The nanobody covers a mixed surface on 8-oxo-dGTP diphosphatase from Gammaproteobacteria: strands bearing hydrophobic and polar side chains, loops rich in aspartate, and neighboring stretches of helix.

Target sequence: MSAAITLQPFAPCVSFILLRDDCVLLEKRRDDKEIDPGLVMVPGGHMEEGEHQHDTLLRELDEELGIRPLNARYVCSLLHPTDELQLLHYYLITEWHGNIQAHEAEAVFWQPLSELGALDITPDHTAIAEALRLYGV

Starting nanobody: EVQLVESGGGLVQPGGSLRLSCAASGFTFSNYVMSWVRQAPGKGLEWIGRINVFGYTTYNPSLQSLVTISRDNSKNTLYLQMNSLRAEDTATYYCARIGLRFSPKRYWGQGTTVTVSS

The two are predicted to dock like this:
Amino acid sequence: MSAAITLQPFAPCVSFILLRDDCVLLEKRRDDKEIDPGLVMVPGGHMEEGEHQHDTLLRELDEELGIRPLNARYVCSLLHPTDELQLLHYYLITEWHGNIQAHEAEAVFWQPLSELGALDITPDHTAIAEALRLYGV
Amino acid sequence: EVQLVESGGGLVQPGGSLRLSCAASGFTFSNYVMSWVRQAPGKGLEWIGRINVFGYTTYNPSLQSLVTISRDNSKNTLYLQMNSLRAEDTATYYCARIGLRFSPKRYWGQGTTVTVSS
């Protein structure tokens, strides 16, 4: 069977690289089943209709973590081909107001930058490396 | 379409070893966390372990001395090596593709049966 060339829709998302003390904030996704531990990734979410990336960044940081960023620096955008094709816009955040809480994920935790093999999706690892390269943090 | 096909099950004596394979097709295998789960007769599902996209493995603590999970992305194949098998390891063994944040559907294979008996 020949593969048709189609314009595949993508789902735009914003993802957040929060860095502190040589650690990155990761979330463990809430798992509705008792079988597997949840996936480990950076926090983020879909962009909603009519949002620019900045709108999504402010909304999702509040909804997921209960914080307001004091800085946000663009890092990169990466495609993540899953059952839906995700376009992930990564932002580096090193200062914020509020106390981080796991409002949606099962847990959030600080992961040492030396131990990123635990990440479950490839784009997060790539984006963290790019943030370190670009901003020397 | 996503397909997962387990193989390598059979009859094995206590203390023996067995390697199960799971052939994957219909998706980009290297982009997904994969896992093994088993179901003993009359019992519920028991998680064995998982292997992430970088090859990092996490195991059920009660099984970790008996099992090793590996993957060969060039062959789209997931493996489960089992050693020092006991009668209680008799089960149907399933491989699974773990769902993602915005694509939560987990896919299962048909299973392969392992019987540990004298």
């Amino acid at each position: 069977m020949s593969a048709a060339i189609t314009l595949q829709p993508f789902a735009p998302c914003v993802s957040f690289i929060l860095l502190r003390d040589d650690c990155v904030l990761l979330e463990k996704r809430r798992d509705d089943k008792e079988i597997d531990p949840g996936l480990v990734m950076v926090p983020g979410g879909h962009m909603e209709e009519g949002e620019h990336q900045h709108d999504t960044l402010l909304r999702e940081l509040d909804e997921e973590l209960g914080i307001r960023p004091l800085n946000a620096r663009y890092v990169c955008s990466l495609l993540h081909p899953t059952d839906e094709l995700q376009l992930l816009h990564y932002y580096l955040i090193t200062e914020w107001h509020g106390n981080i809480q796991a409002h949606e994920a099962e847990a959030v935790f600080w992961q040492p930058l030396s131990e990123l093999g635990a990440l479950d999706i490839t784009p997060d690892h790539t984006a963290i490396a790019e943030a370190l390269r670009l901003y020397g943090v | 379409e996503v397909q997962l096909v387990e193989s390598g099950g059979g009859l094995v004596q206590p203390g023996g070893s067995l390697r199960l394979s799971c052939a994957a097709s219909g998706f980009t295998f290297s982009n997904y966390v994969m896992s093994w789960v088993r179901q003993a007769p009359g019992k519920g599902l028991e998680w064995i372990g998982r292997i992430n996209v970088f090859g990092y493995t996490t195991y059920n603590p009660s099984l970790q001395s008996l099992v090793t999970i590996s993957r060969d992305n060039s062959k789209n194949t997931l493996y489960l090596q089992m050693n020092s098998l006991r009668a209680e390891d008799t089960a149907t063994y399933y491989c699974a593709r773990i769902g993602l944040r915005f694509s939560p559907k987990r896919y299962w294979g048909q299973g392969t049966t392992v019987t540990v008996s004298s």

Every structure here is predicted, and every verdict on binding is computed from those models rather than measured. Numbering is sequential along each chain, not an antibody scheme. Mutated residues belong to the nanobody, and the partners they touch belong to the target.

Problem: Asn52 in CDR2 hydrogen-bonds to the target backbone at Gly117 and Leu119, while Ser103 in CDR3 bonds to Thr82. What does N52R/S103N do?

Solution: It ranks far worse than the start, and no reliable pose emerges. Arginine may be too long for those close backbone bonds, but either mutation could be responsible.

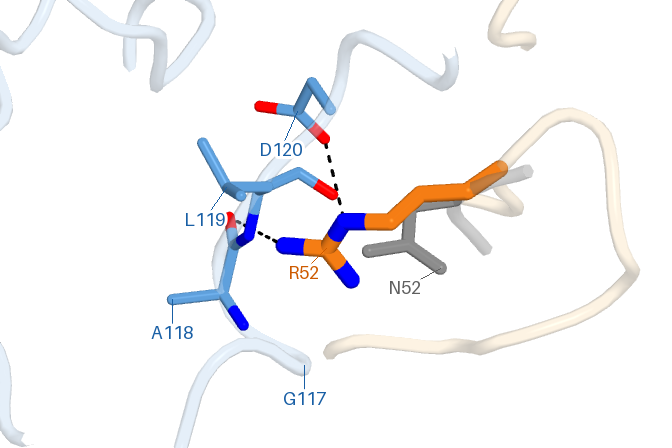
N52R beside target Gly117 and Leu119, with the old side chain gray, the new one orange and target residues blue. Only one of the repeated predictions is pictured each time, with dashes for its possible hydrogen bonds; the text follows the consensus of the predictions, so the two can differ.

Problem: Phe54 rests against Leu119 and His125, and Arg101 forms salt bridges with Glu27 and Glu64. How does F54Y/R101K fare?

Solution: Predicted binding is essentially unchanged. Tyr54 hydrogen-bonds to His125, while Lys101 pairs with Asp124 and bonds to Ser15 and the Val42 backbone. The shorter cation seems to trade one polar network for another.

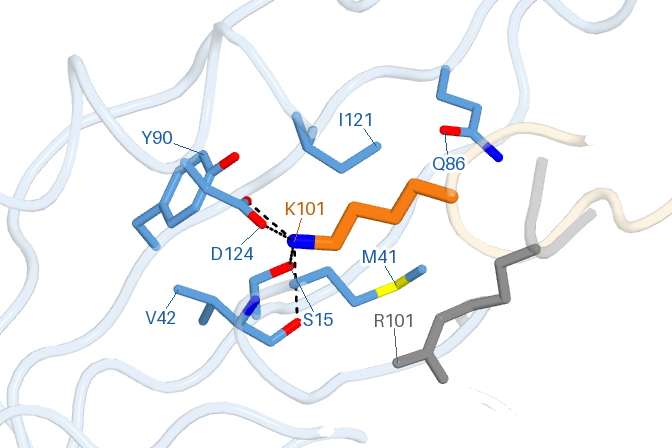
R101K among target Ser15, Val42 and Asp124.

Problem: F54Y/S103D alters the same ring beside His125, along with the serine bonded to Thr82. What follows?

Solution: The modelled interface deteriorates. Tyr54 bonds to the Thr122 backbone, but Asp103 sits near the target's Asp83, and the binder's Arg101 loses Glu27. Charge repulsion without a compensating bond from Asp103 may contribute.

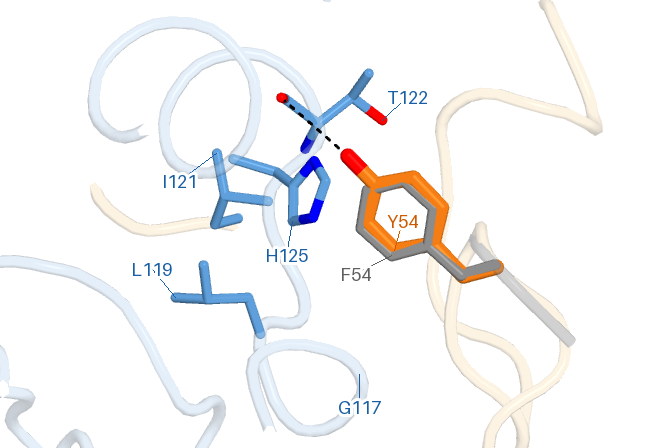
F54Y near target Thr122 and His125.

Problem: Val53 leans on Ile121, and Ser103 has its hydrogen bond to Thr82. What comes of V53I/S103P?

Solution: The pair is predicted to bind far worse and cannot be placed with confidence. Proline removes a hydroxyl and constrains the backbone, which could distort CDR3, though the larger isoleucine may also matter.

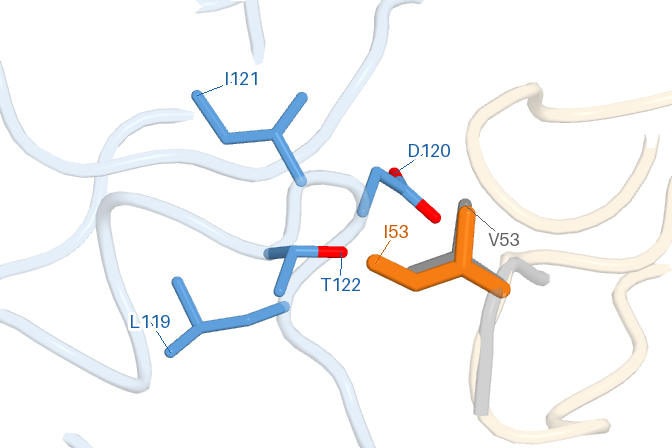
V53I beside target Asp120 and Ile121.

Problem: Tyr56 lies against Gly117, and Arg106 forms a salt bridge with Asp36. Where does Y56Q/R106G land?

Solution: It ranks about level with the start. Gln56 only grazes Gly117 and Ala118, and Gly106 has no lasting partner, suggesting that neither original contact is essential here.

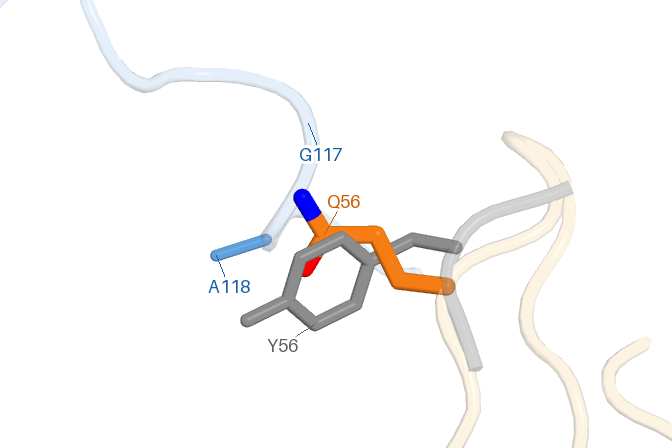
Y56Q next to target Gly117 and Ala118.

Problem: Phe54 touches Leu119 and His125, while Leu100 touches Thr82. What is the effect of F54Y/L100S?

Solution: The ranking hardly moves, so the start remains the running best. Tyr54 meets Thr122 and His125, and Ser100 meets Leu39. Position 100 apparently does not need leucine's bulk.

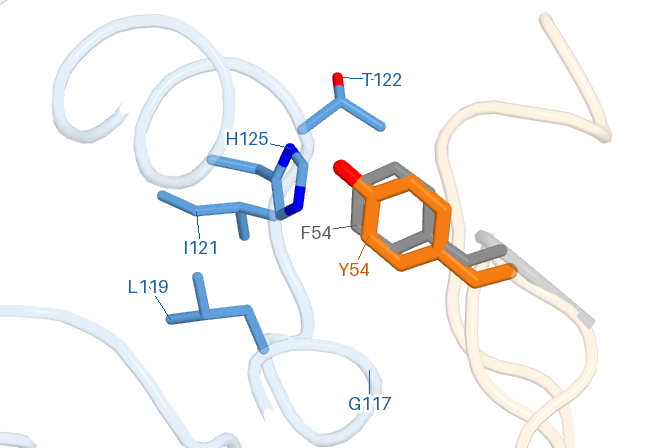
F54Y with target Leu119, Thr122 and His125.

Problem: Arg101 bridges to Glu27 and Glu64, and Ser103 bonds to Thr82. What happens with R101K/S103D?

Solution: This design is predicted to bind far better and becomes the running best. Lys101 lies along Met41 and Ile121, engaging Asp124, Ser15 and the Val42 backbone. Asp103 keeps the Thr82 bond despite nearby Asp83, and the binder's Arg50 and Arg106 gain salt bridges to Asp36 and Asp31, respectively. Neither mutation brought a gain alongside F54Y, so they may cooperate in seating the loop.

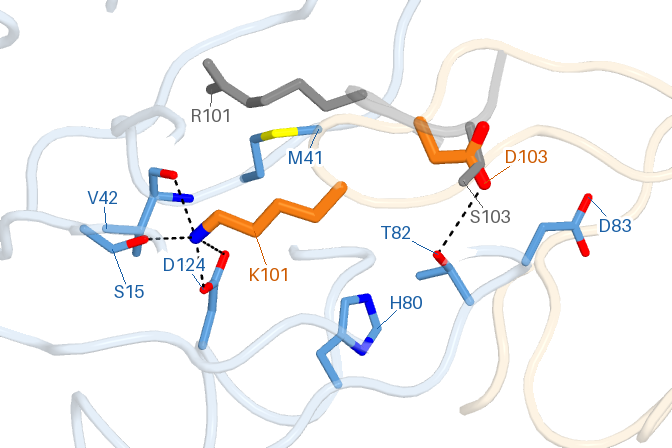
R101K/S103D among target Ser15, Thr82, Asp83 and Asp124.

Problem: In this new background, the Gly99 backbone bonds to Arg29, and Lys101 holds Ser15 and Asp124. How does G99W/K101W compare?

Solution: It underperforms badly in silico, with no trustworthy pose. Two large indoles probably crowd the site, and tryptophan cannot replace lysine's charge.

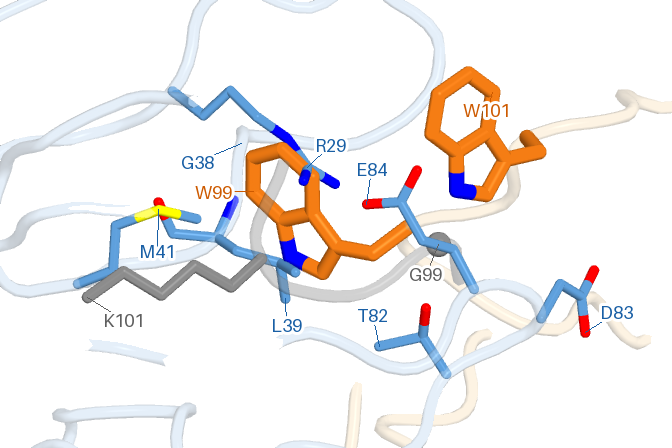
G99W/K101W laid onto the earlier design's pose, near target Arg29, Leu39 and Met41.

Problem: Phe54 contacts Thr122 and His125, while Phe102 nestles among Cys13, Gly44, Gly45, His46, Gln86 and Leu88. What does F54D/F102R bring?

Solution: The step is computed to be strongly unfavorable, and the model settles on no dependable pose. Replacing rings with charges plausibly sacrifices packing and adds a cost for shedding water.

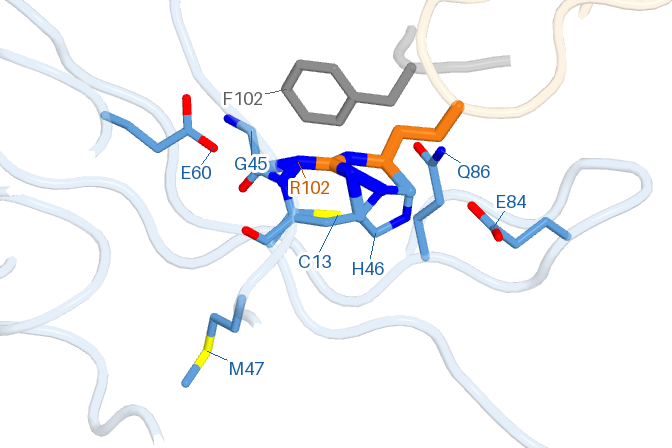
F102R near target Cys13, Gly45 and His46.

Problem: Phe102 covers that patch around Cys13, and Tyr107 hydrogen-bonds to Asp83. How about F102M/Y107R?

Solution: It ranks far worse. Arg107 makes a salt bridge with Asp83, but Met102 no longer reaches Gly44, Gln86 or Leu88. A flexible chain may be a poor substitute for a flat ring, although this step cannot separate the two mutations.

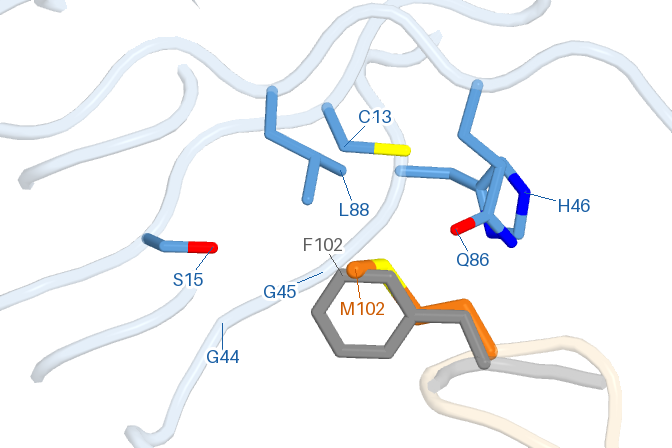
F102M among target Cys13, Gly44, Gln86 and Leu88.

Problem: Tyr32 in CDR1 skims Pro81, Thr82 and Asp83, while Leu100 touches His80 and Thr82 and bonds through its backbone to Arg29. What does Y32P/L100G do?

Solution: The variant is predicted to bind worse. Pro32 makes no persistent contact, and Gly100 only brushes the target. Since serine was tolerated at 100, glycine's flexibility or the proline is a likelier cause than lost leucine bulk.

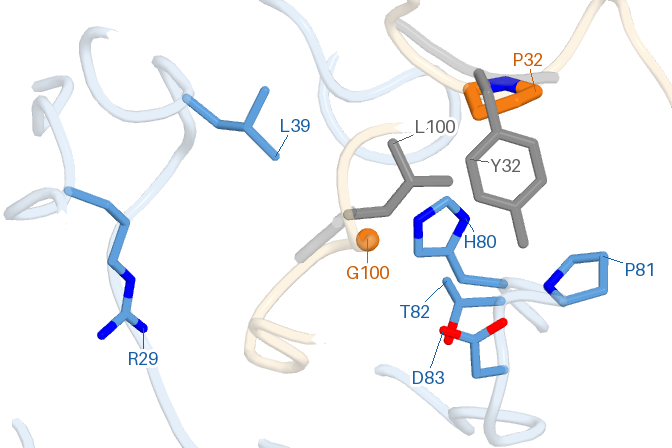
Y32P/L100G near target His80, Pro81 and Thr82.

Problem: Asp103 bonds to Thr82, and Arg106 pairs with Asp31. What results from D103P/R106S?

Solution: The modelled interface deteriorates sharply. Neither new residue holds a contact, and the binder's Trp47 loses Ile35 and Asp36. Removing Arg106 was tolerated earlier, so proline is the stronger suspect.

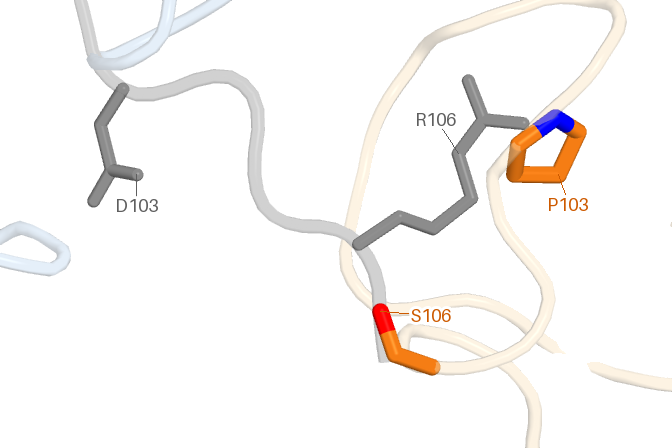
D103P/R106S, with the old binder laid onto the new pose and no target residue close enough to draw.

Problem: Tyr56 lies over Gly117 and Ala118, and Phe102 spans the patch that includes Cys13 and Leu88. How does Y56V/F102Y perform?

Solution: It underperforms by a wide margin in silico. Val56 retains Gly117, while Tyr102 gains hydrogen bonds to Ser15 and the Gly44 backbone but loses Gln86 and Leu88. Its hydroxyl may shift the ring or disturb the binder's Lys101, which also uses Ser15. The valine could share the blame.

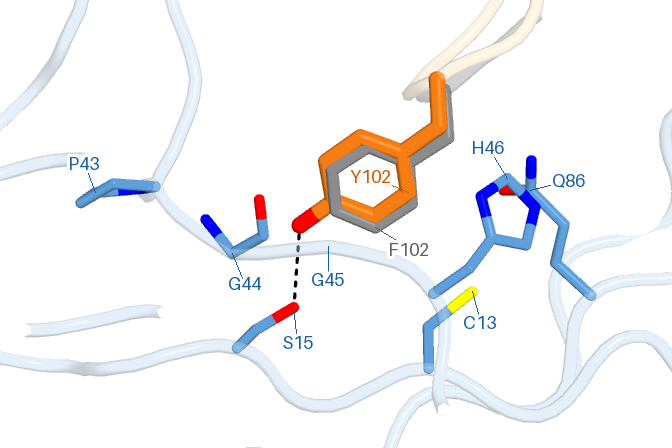
F102Y beside target Cys13, Ser15 and Gly44.

Problem: Tyr32 lightly touches Pro81 through Asp83, and Tyr107 bonds to Asp83. Where does Y32V/Y107W rank?

Solution: Far worse than the running best. Val32 has no stable partner, and Trp107 rests on Asp83 without the hydrogen bond. The binder's Gly99 switches its backbone bond from Arg29 to His80, hinting that CDR3 has moved.

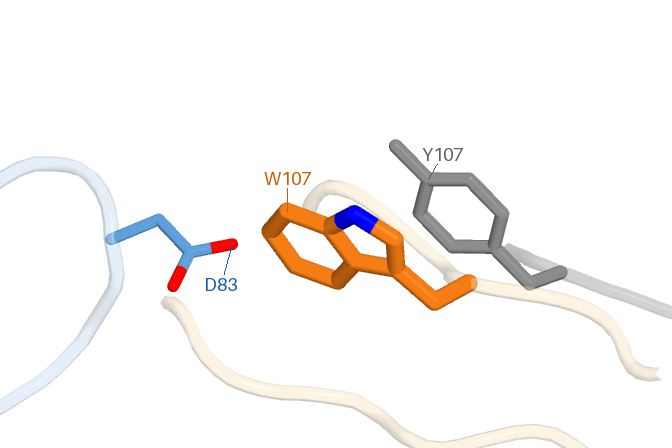
Y107W beside target Asp83.

Problem: Thr58 has no regular target contact, while Leu100 meets His80, Thr82 and, through its backbone, Arg29. What does T58E/L100S change?

Solution: The modelled interface improves, and both mutations are carried forward. Glu58 touches Pro37, and Ser100 hydrogen-bonds to His80 while staying against Thr82. The binder's Asn31 gains His80 and Pro81, though its Arg50 loses the Asp36 bridge. A small polar residue may let CDR1 approach, but L100S brought no gain with F54Y, so Glu58 or the background could matter.

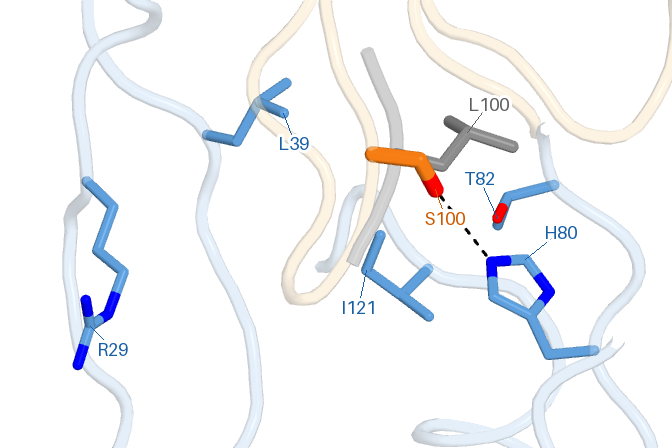
L100S near target His80 and Thr82.

Problem: Phe102 sits against Cys13, Gly44 through His46, and Leu88, while Asp103 bonds to Thr82 and the Asp83 backbone. What happens with F102S/D103N?

Solution: The change is computed to be highly unfavorable. Ser102 bonds to Gln86 but abandons the ring's contacts, and Asn103 scarcely reaches Asp83. The binder's Ser100 also loses His80, suggesting that the whole loop tip loosens.

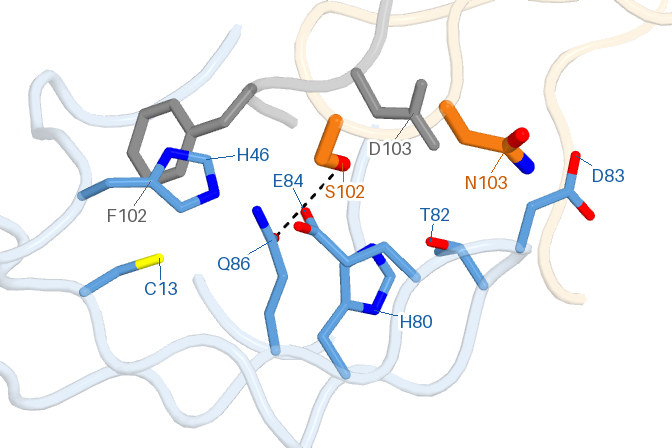
F102S/D103N near target Cys13, Thr82, Asp83 and Gln86.

The best design overall carries T58E/L100S/R101K/S103D. It has a confidently modelled interface and is predicted to bind far better than the start.

Final sequence: EVQLVESGGGLVQPGGSLRLSCAASGFTFSNYVMSWVRQAPGKGLEWIGRINVFGYTEYNPSLQSLVTISRDNSKNTLYLQMNSLRAEDTATYYCARIGSKFDPKRYWGQGTTVTVSS

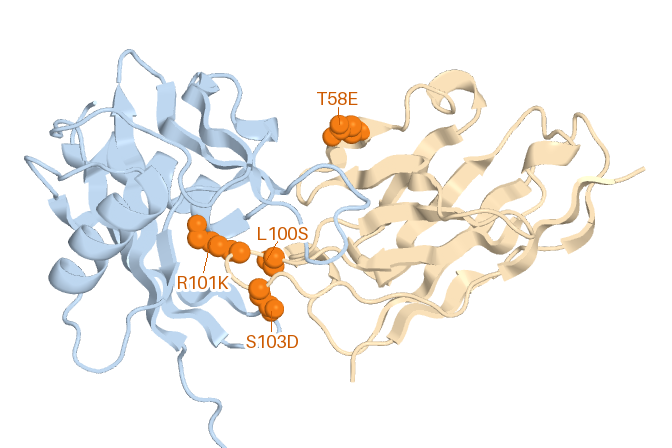
The final complex, with the target pale blue, the binder pale orange and side chains that differ from the start as orange spheres.

For this target, the predictions favor an interface built around CDR3. That means lysine at 101 reaching target Ser15 and Asp124, combined with aspartate at 103 bonding to target Thr82. Phenylalanine suits 102, against target Cys13 and Gly44 through His46: every variant replacing it ranks far worse, though each also carries a second mutation. A small hydrogen-bonding serine at 100 is favored together with glutamate at 58.

Around this core, the models retain Trp47 on the target's Ile35 loop, Arg50 and Asn52 at target Asp120, and Arg97 and Tyr107 at target Asp83. Binder positions 54, 56 and 106 accept some substitutions in the starting design. The predictions argue against proline at 103, tryptophans at 99 and 101, and swapping the contact rings for charges. They also favor judging mutations in combination, since a new hydrogen bond or salt bridge can accompany a much poorer modelled interface.